Client: An arginine in one of the target's loops makes hydrogen bonds to the backbone of three consecutive residues in my nanobody. The target is an acyl carrier protein from Sphingomonadaceae, or possibly one domain of it.

Target sequence: MEQSRAAILETIQGIVESVLGVPGVAMTEDTTAQDVDGWDSLTHVQIIVAIEQHYNIRFSFSEVAQLENAGSLIDAVLRHTGG

Starting nanobody: QVQLVESGGGPVEAGGSLRLSCAASGRTDDIRLMAWFRQAPGKEREFLSVLLWSSGATSIADSVKGRFTMSRDPAKITVYLQMNGLKPEDTAVYYCAADVSGRNVDLPSVSAWDDWGQGTQVTVSS

This is the structural model for those sequences.
């Protein structure tokens, strides 16, 4: 099943809100971890593993190292889900 | 079930260094996270660090940041805790933990982890 970038962003946003315990995190593809209060090294690990579990995928070292913003995270998801 | 065996503990002088190892065996293909905790005498287990298995990305607790680092060797299915600048208050049993589900979001909580090693003793003398 192909997923649109908008659908993936919505899923990521929901995971971020859940991990950080905050409502209404408005994200765009340009959003960085620095833009989101509470997104630190611990919650980063939590967010990434939650995305991996949600899609039943495992990101490579290089994919995680190259994450710059939500757009790059969407790209990484699409590489593993056949997008 | 994942089996975890810690090693590398022992006596060390204040200011010294130790490297702890935790080797995983059993159903290791399912590991998503590994962590280090410690338990000082008379205290609860304290979260020290977590490693995302897929990437090797880590987070270190503020209490030991700058002195402790976590790493892995994926070929040996082993994680390490490098401890520098050791202090007497670092005296504790150090535990390795693993998570295979990725569903537990409260990673500093002991309850987030199903598989634990038996621990290795670190004793820091003044």
């Amino acid at each position: 099943m192909e997923q649109s970038r908008a659908a993936i962003l919505e899923t990521i946003q929901g995971i971020v809100e859940s991990v950080l315990g905050v409502p209404g995190v408005a994200m765009t593809e340009d959003t960085t971890a620095q833009d989101v209060d509470g997104w630190d090294s611990l919650t980063h690990v939590q967010i990434i593993v939650a995305i991996e579990q949600h899609y039943n995928i495992r990101f490579s070292f290089s994919e995680v190292a190259q994450l710059e913003n939500a757009g790059s995270l969407i790209d990484a998801v699409l590489r593993h889900t056949g997008g | 079930q994942v089996q975890l065996v810690e090693s590398g503990g022992g006596p060390v002088e204040a200011g010294g260094s130790l490297r702890l190892s935790c080797a995983a065996s059993g159903r290791t293909d399912d590991i998503r996270l590994m962590a280090w905790f410690r338990q000082a005498p008379g205290k609860e287990r304290e979260f020290l660090s977590v490693l995302l298995w897929s990437s090797g990305a880590t987070s270190i607790a503020d209490s030991v940041k700058g002195r402790f680092t976590m790493s892995r060797d994926p070929a040996k299915i082993t994680v390490y805790l490098q401890m520098n600048g050791l202090k007497p208050e670092d005296t504790a049993v150090y535990y390795c933990a693993a998570d295979v589900s990725g569903r537990n979001v409260d990673l500093p909580s002991v309850s987030a982890w199903d598989d634990w090693g038996q621990g290795t003793q670190v004793t820091v003398s003044s």

Consultant: That is the target's Arg58, held by the binder's Asp29, Asp30 and Ile31, numbering sequentially along each chain. The rest of the site is largely helical. All the structures and binding outcomes here come from a model, not from measurement. Each design is compared with the incumbent, the best so far.

Client: What about lysine in place of the binder's Arg32? This CDR1 arginine forms a salt bridge with the target's Glu52, hydrogen-bonds to the Ile57 backbone and rests on Val49, near the like charge of Arg58.

Consultant: Computed binding goes down sharply, and no reliable pose emerges. Lysine keeps the charge, but probably cannot reach both polar partners as arginine's broad guanidinium group does.

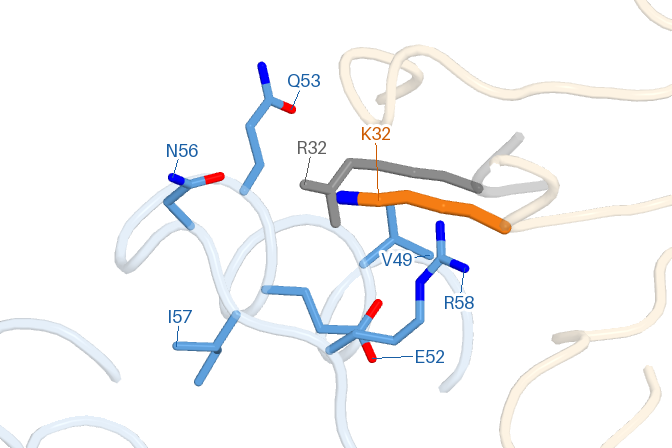
Lysine in place of Arg32 near the target's Val49, Glu52, Ile57 and Arg58, with the old side chain gray, the new one orange and target residues blue. These views use one predicted model apiece and draw its polar contacts as dashes; only those that persist from model to model count as bonds in the text.

Client: And asparagine in place of Ser55, which lies in CDR2 against the target's Val64?

Consultant: That design is less likely to bind, by the model, and its placement is uncertain. A larger polar group may sit poorly beside a hydrophobic valine.

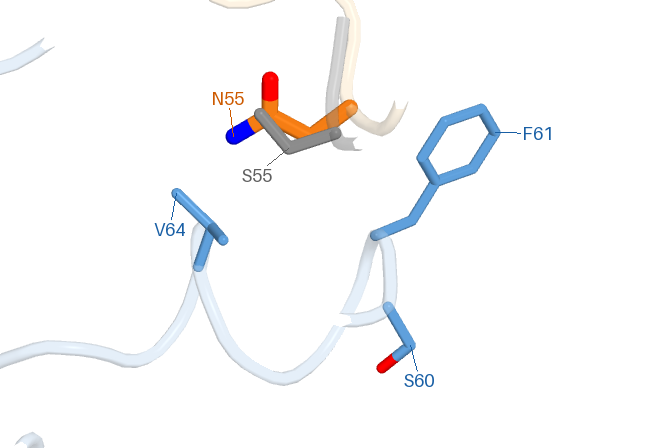
Asparagine in place of Ser55, with the target's Ser60, Phe61 and Val64.

Client: Suppose valine in place of Ser55 faces that same Val64?

Consultant: Computed binding is essentially unchanged. Valine touches the target's Ser60 and Phe61 as well as Val64, so a small nonpolar group seems tolerated without adding anything. The starting design remains the incumbent.

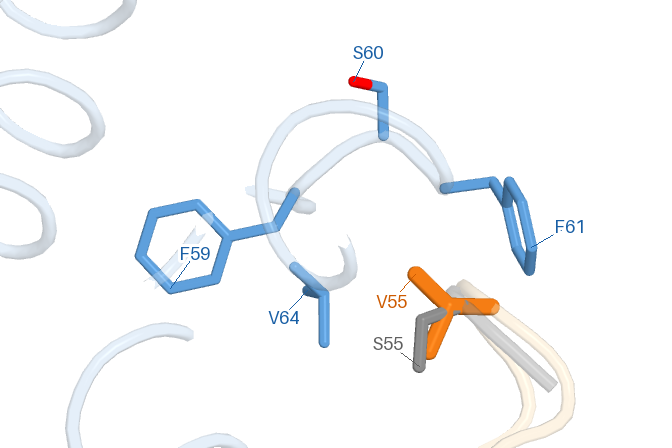
Valine in place of Ser55, with the target's Phe59, Ser60, Phe61 and Val64.

Client: Take tryptophan in place of Ser55, together with threonine in place of Ser59. Besides the first serine's Val64 contact, the second nestles against the target's Ser41 and Leu42, hydrogen-bonding to Ser41 and the Leu42 backbone.

Consultant: The pair is computed to be strongly unfavorable, with no dependable pose. The indole could be too large, or threonine's methyl could disturb those hydrogen bonds; this design cannot tell us which.

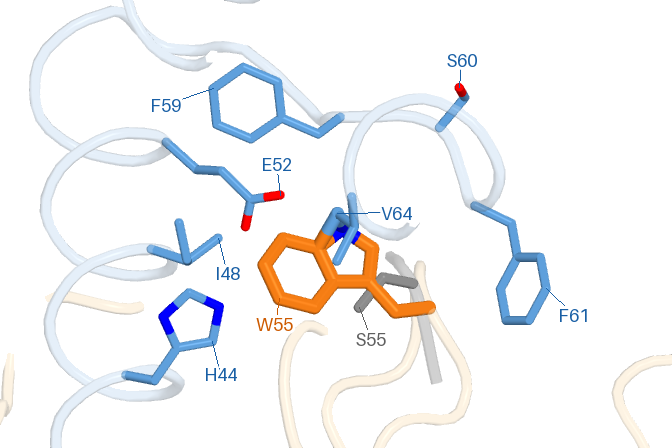
Tryptophan in place of Ser55, with target residues including His44, Ile48, Phe61 and Val64.

Client: How does phenylalanine in place of the binder's Leu52 fare? That CDR2 leucine sits on the target's Ile48 and Val49.

Consultant: It is far less likely to bind, by the model, which cannot settle on a complex. Both side chains are hydrophobic, so I suspect shape: a rigid ring may not fit the helix where leucine does.

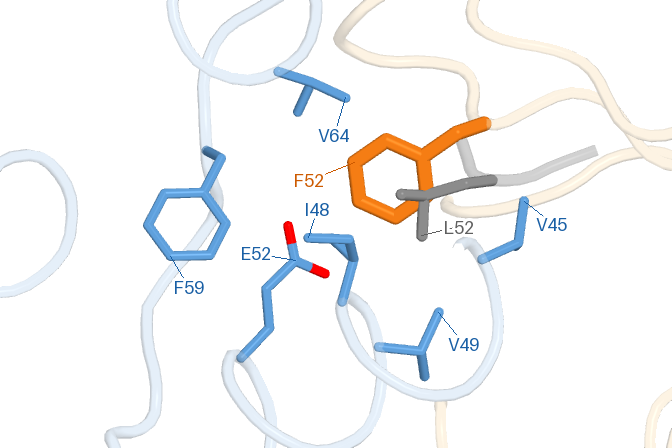
Phenylalanine in place of Leu52, with target residues including Val45, Ile48 and Val49.

Client: In CDR3, Leu107 leans on the target's Leu42 and Gln46. What does tyrosine in place of Leu107 do?

Consultant: Computed binding drops steeply, leaving no trustworthy pose. A long ring with a polar tip may be too much for the space beside Leu42.

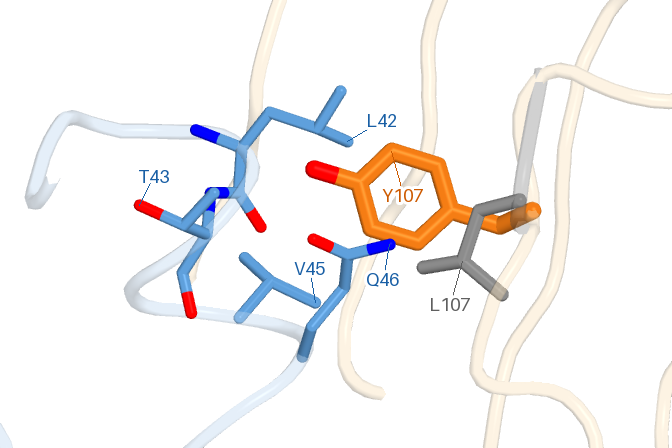
Tyrosine in place of Leu107, laid onto the earlier design's pose, with the target's Leu42, Thr43, Val45 and Gln46.

Client: Consider asparagine in place of Asp30 with phenylalanine in place of Leu33, both in CDR1. The aspartate's backbone bonds to the target's Arg58, and the leucine contacts Val49.

Consultant: Together they are computed to be highly unfavorable, and the docking is unresolved. Losing a negative charge near Arg58 could matter, as could crowding Val49, but neither mutation is tested alone.

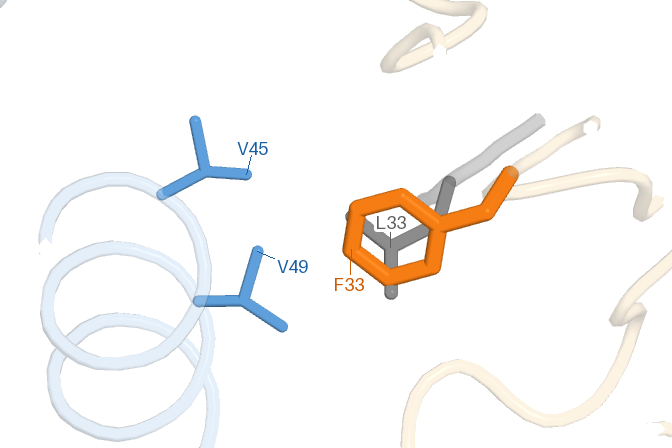
Phenylalanine in place of Leu33, with the target's Val45 and Val49.

Client: What if alanine in place of Arg32 removes the side chain that reaches the target's Glu52, Ile57 and Val49?

Consultant: Computed binding goes down, without a convincing pose. A methyl group can make neither the salt bridge nor the hydrogen bond, which probably accounts for the loss. The contacts do not explain why lysine fares worse still.

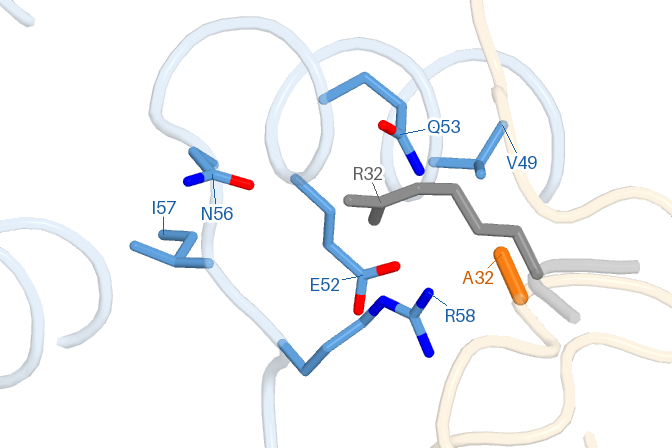
Alanine in place of Arg32, with target residues including Val49, Glu52, Ile57 and Arg58.

Client: How about glycine in place of Ser55 plus leucine in place of Ala57? The serine touches the target's Val64, while the alanine, also in CDR2, only grazes Val45.

Consultant: This design is more likely to bind, by the model, and becomes the incumbent. Gly55 just brushes Phe61 and Val64, and Leu57 now packs against Val64. Leucine may cover that hydrophobic surface better while glycine gives the loop room, though the credit belongs to the pair.

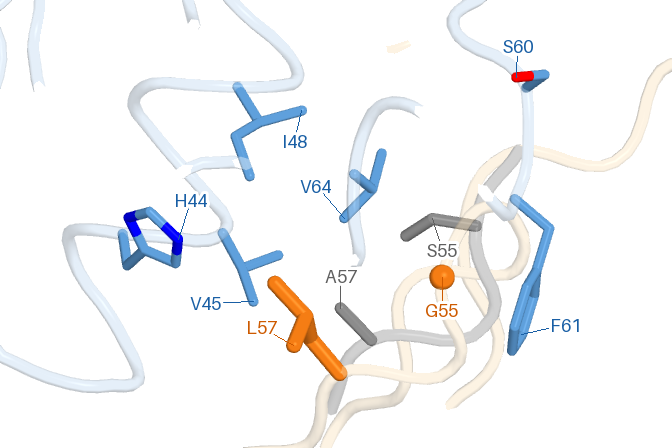
Glycine in place of Ser55 and leucine in place of Ala57, with target residues including Val45, Phe61 and Val64.

Client: On that incumbent, take serine in place of Arg32 and isoleucine in place of Leu52. Here the arginine pairs with the target's Glu52 and lies against Arg58, and the leucine contacts Val45 and Ile48.

Consultant: Computed binding falls a long way. Ser32 scarcely reaches Arg58 and the salt bridge is gone, while Ile52 touches Val45, Ile48 and Val49. The other position 32 mutations make the missing arginine my suspect, but isoleucine may contribute.

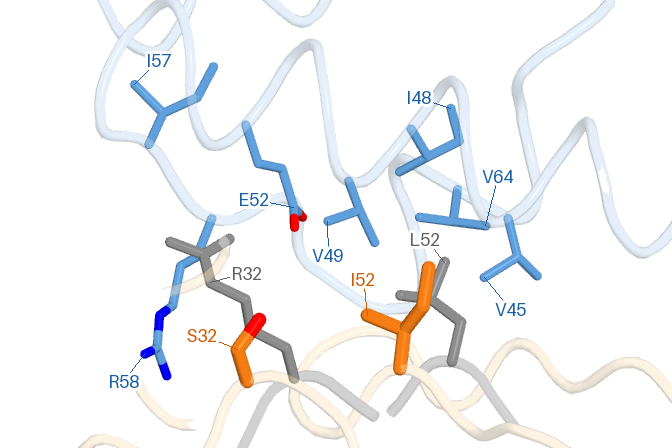
Isoleucine in place of Leu52 and serine in place of Arg32, with target residues including Ile48, Val49, Glu52 and Arg58.

Client: Gly55 has only glancing contact with the target's Phe61 and Val64. What happens with phenylalanine in place of Gly55?

Consultant: The mutation is computed to be very unfavorable and yields no credible pose. Given that valine is tolerated in the starting design, the likely trouble is bulk, or a loop shape that now depends on glycine.

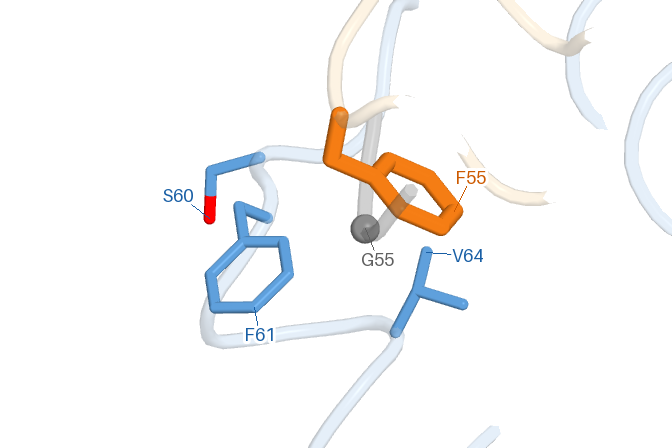
Phenylalanine in place of Gly55, with the target's Ser60, Phe61 and Val64.

Client: And asparagine in place of Leu107, where the leucine meets the target's Leu42 and Gln46?

Consultant: By the model, it is much less likely to bind. Asn107 hardly touches Leu42, and the binder's Ser54 loses a hydrogen bond to the target's Phe59 backbone. The polar amide apparently cannot replace leucine's hydrophobic packing, and the whole binder may shift.

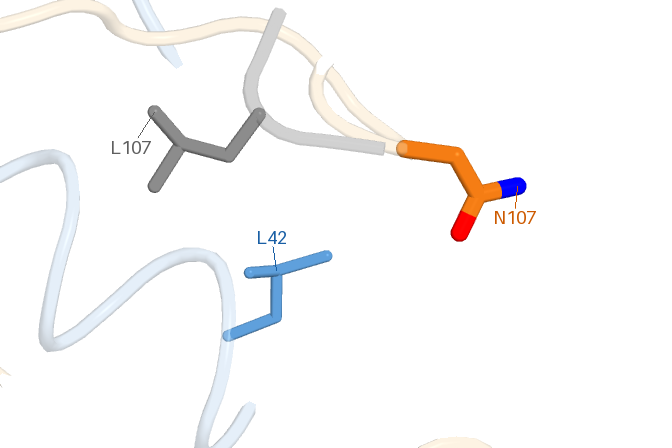
Asparagine in place of Leu107 near the target's Leu42, with the old binder laid onto the new pose.

Client: How does methionine in place of Leu107 compare, against the same Leu42 and Gln46?

Consultant: Computed binding goes down, though less than with asparagine. Methionine keeps both contacts and adds the target's Val45 and Val49, so touching more is not enough. Its flexible chain may fit less snugly than branched leucine.

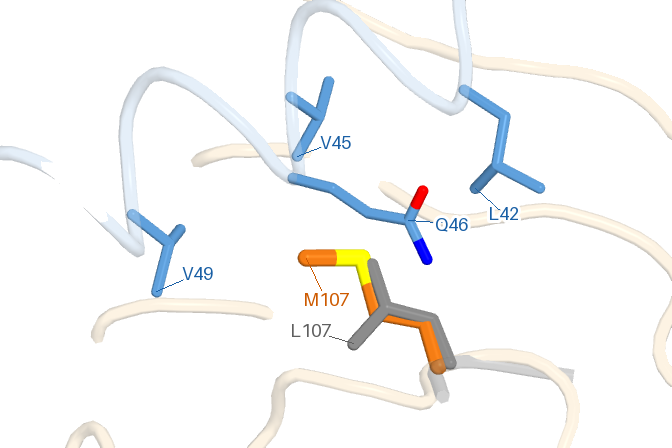
Methionine in place of Leu107, with the target's Leu42, Val45, Gln46 and Val49.

Client: What about tryptophan in place of Leu107, again facing Leu42 and Gln46?

Consultant: That is computed to be severely unfavorable, and the binder finds no clear placement. As with tyrosine, the ring probably exceeds the available space.

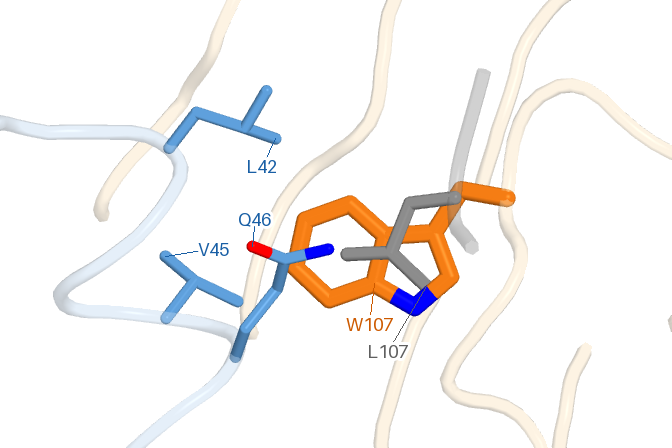
Tryptophan in place of Leu107, with the target's Leu42, Val45 and Gln46.

Client: Also in CDR3, the backbone of Gly102 hydrogen-bonds to the target's Gln53. What does proline in place of Gly102 do?

Consultant: Computed binding goes up, making this the incumbent. The hydrogen bond gives way to packing against Val49 and Gln53, and the binder's Arg32 gains contact with Gln53 too. Proline plausibly stiffens the loop while laying a nonpolar ring on the helix.

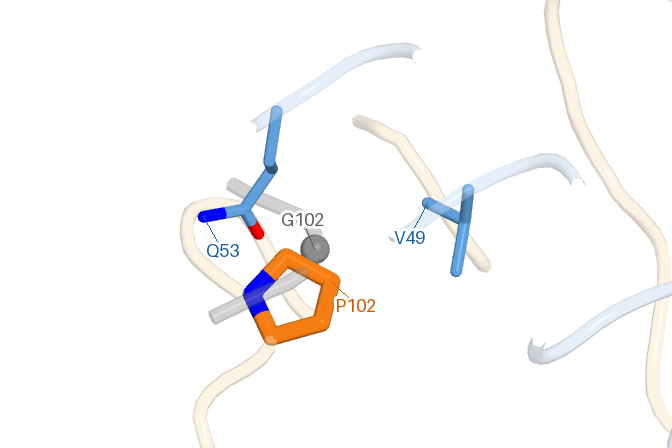
Proline in place of Gly102, with the target's Val49 and Gln53.

Client: Take tyrosine in place of Arg32 with arginine in place of Leu107. Arg32 now lies along the target's Val49, Glu52 and Gln53, with its salt bridge and Ile57 backbone bond; Leu107 still meets Leu42 and Gln46.

Consultant: The design is far less likely to bind, by the model. Tyr32 rests on Glu52 and Arg58 without either polar link, and Arg107 retains only Gln46. The binder's Val50 and Leu52 lose contact with Val45 and Val49 respectively, and its Val105 loses a backbone bond to Gln46. Either mutation could be loosening the interface.

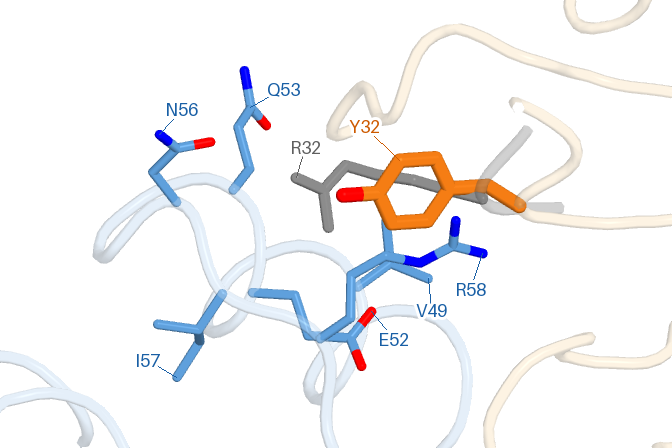
Tyrosine in place of Arg32, with target residues including Val49, Glu52, Gln53 and Arg58.

Client: Which design is best overall?

Consultant: The one carrying Gly55, Leu57 and Pro102. By the model it is far more likely to bind than the start, with moderate confidence in the interface.

Final nanobody: QVQLVESGGGPVEAGGSLRLSCAASGRTDDIRLMAWFRQAPGKEREFLSVLLWSGGLTSIADSVKGRFTMSRDPAKITVYLQMNGLKPEDTAVYYCAADVSPRNVDLPSVSAWDDWGQGTQVTVSS

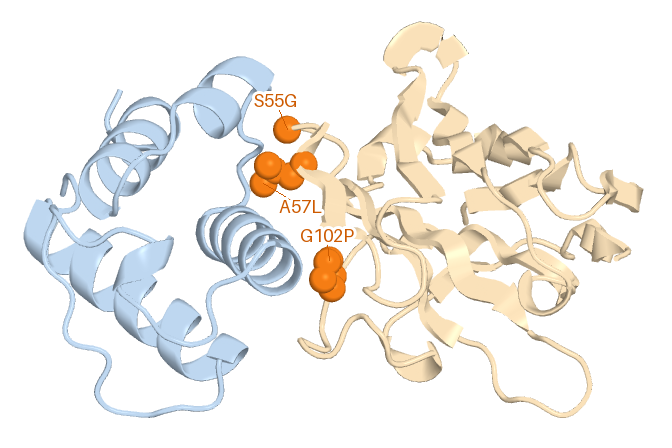
The whole final complex, with the target pale blue, the binder pale orange and side chains that differ from the start as orange spheres.

Client: So what does this target want from a binder?

Consultant: The predictions favor arginine at binder position 32, linking the target's Glu52 and Ile57 backbone, with the preceding CDR1 backbone holding Arg58. Along the target's helix from Leu42 to Val49, they favor aliphatic side chains, notably Leu107 and Leu52, alongside Leu33 and Val50. Ser54 and Ser59 supply modelled hydrogen bonds at the edges. Glycine at 55 is favored as a pair with Leu57, which covers the target's His44, Ile48 and Val64, and so is proline at 102, over Val49 and Gln53.

They argue against replacing Arg32, even with lysine, against aromatic rings at binder positions 52, 55 and 107, and against asparagine at 55 or 107. On this surface, a close fit appears to matter more than extra bulk.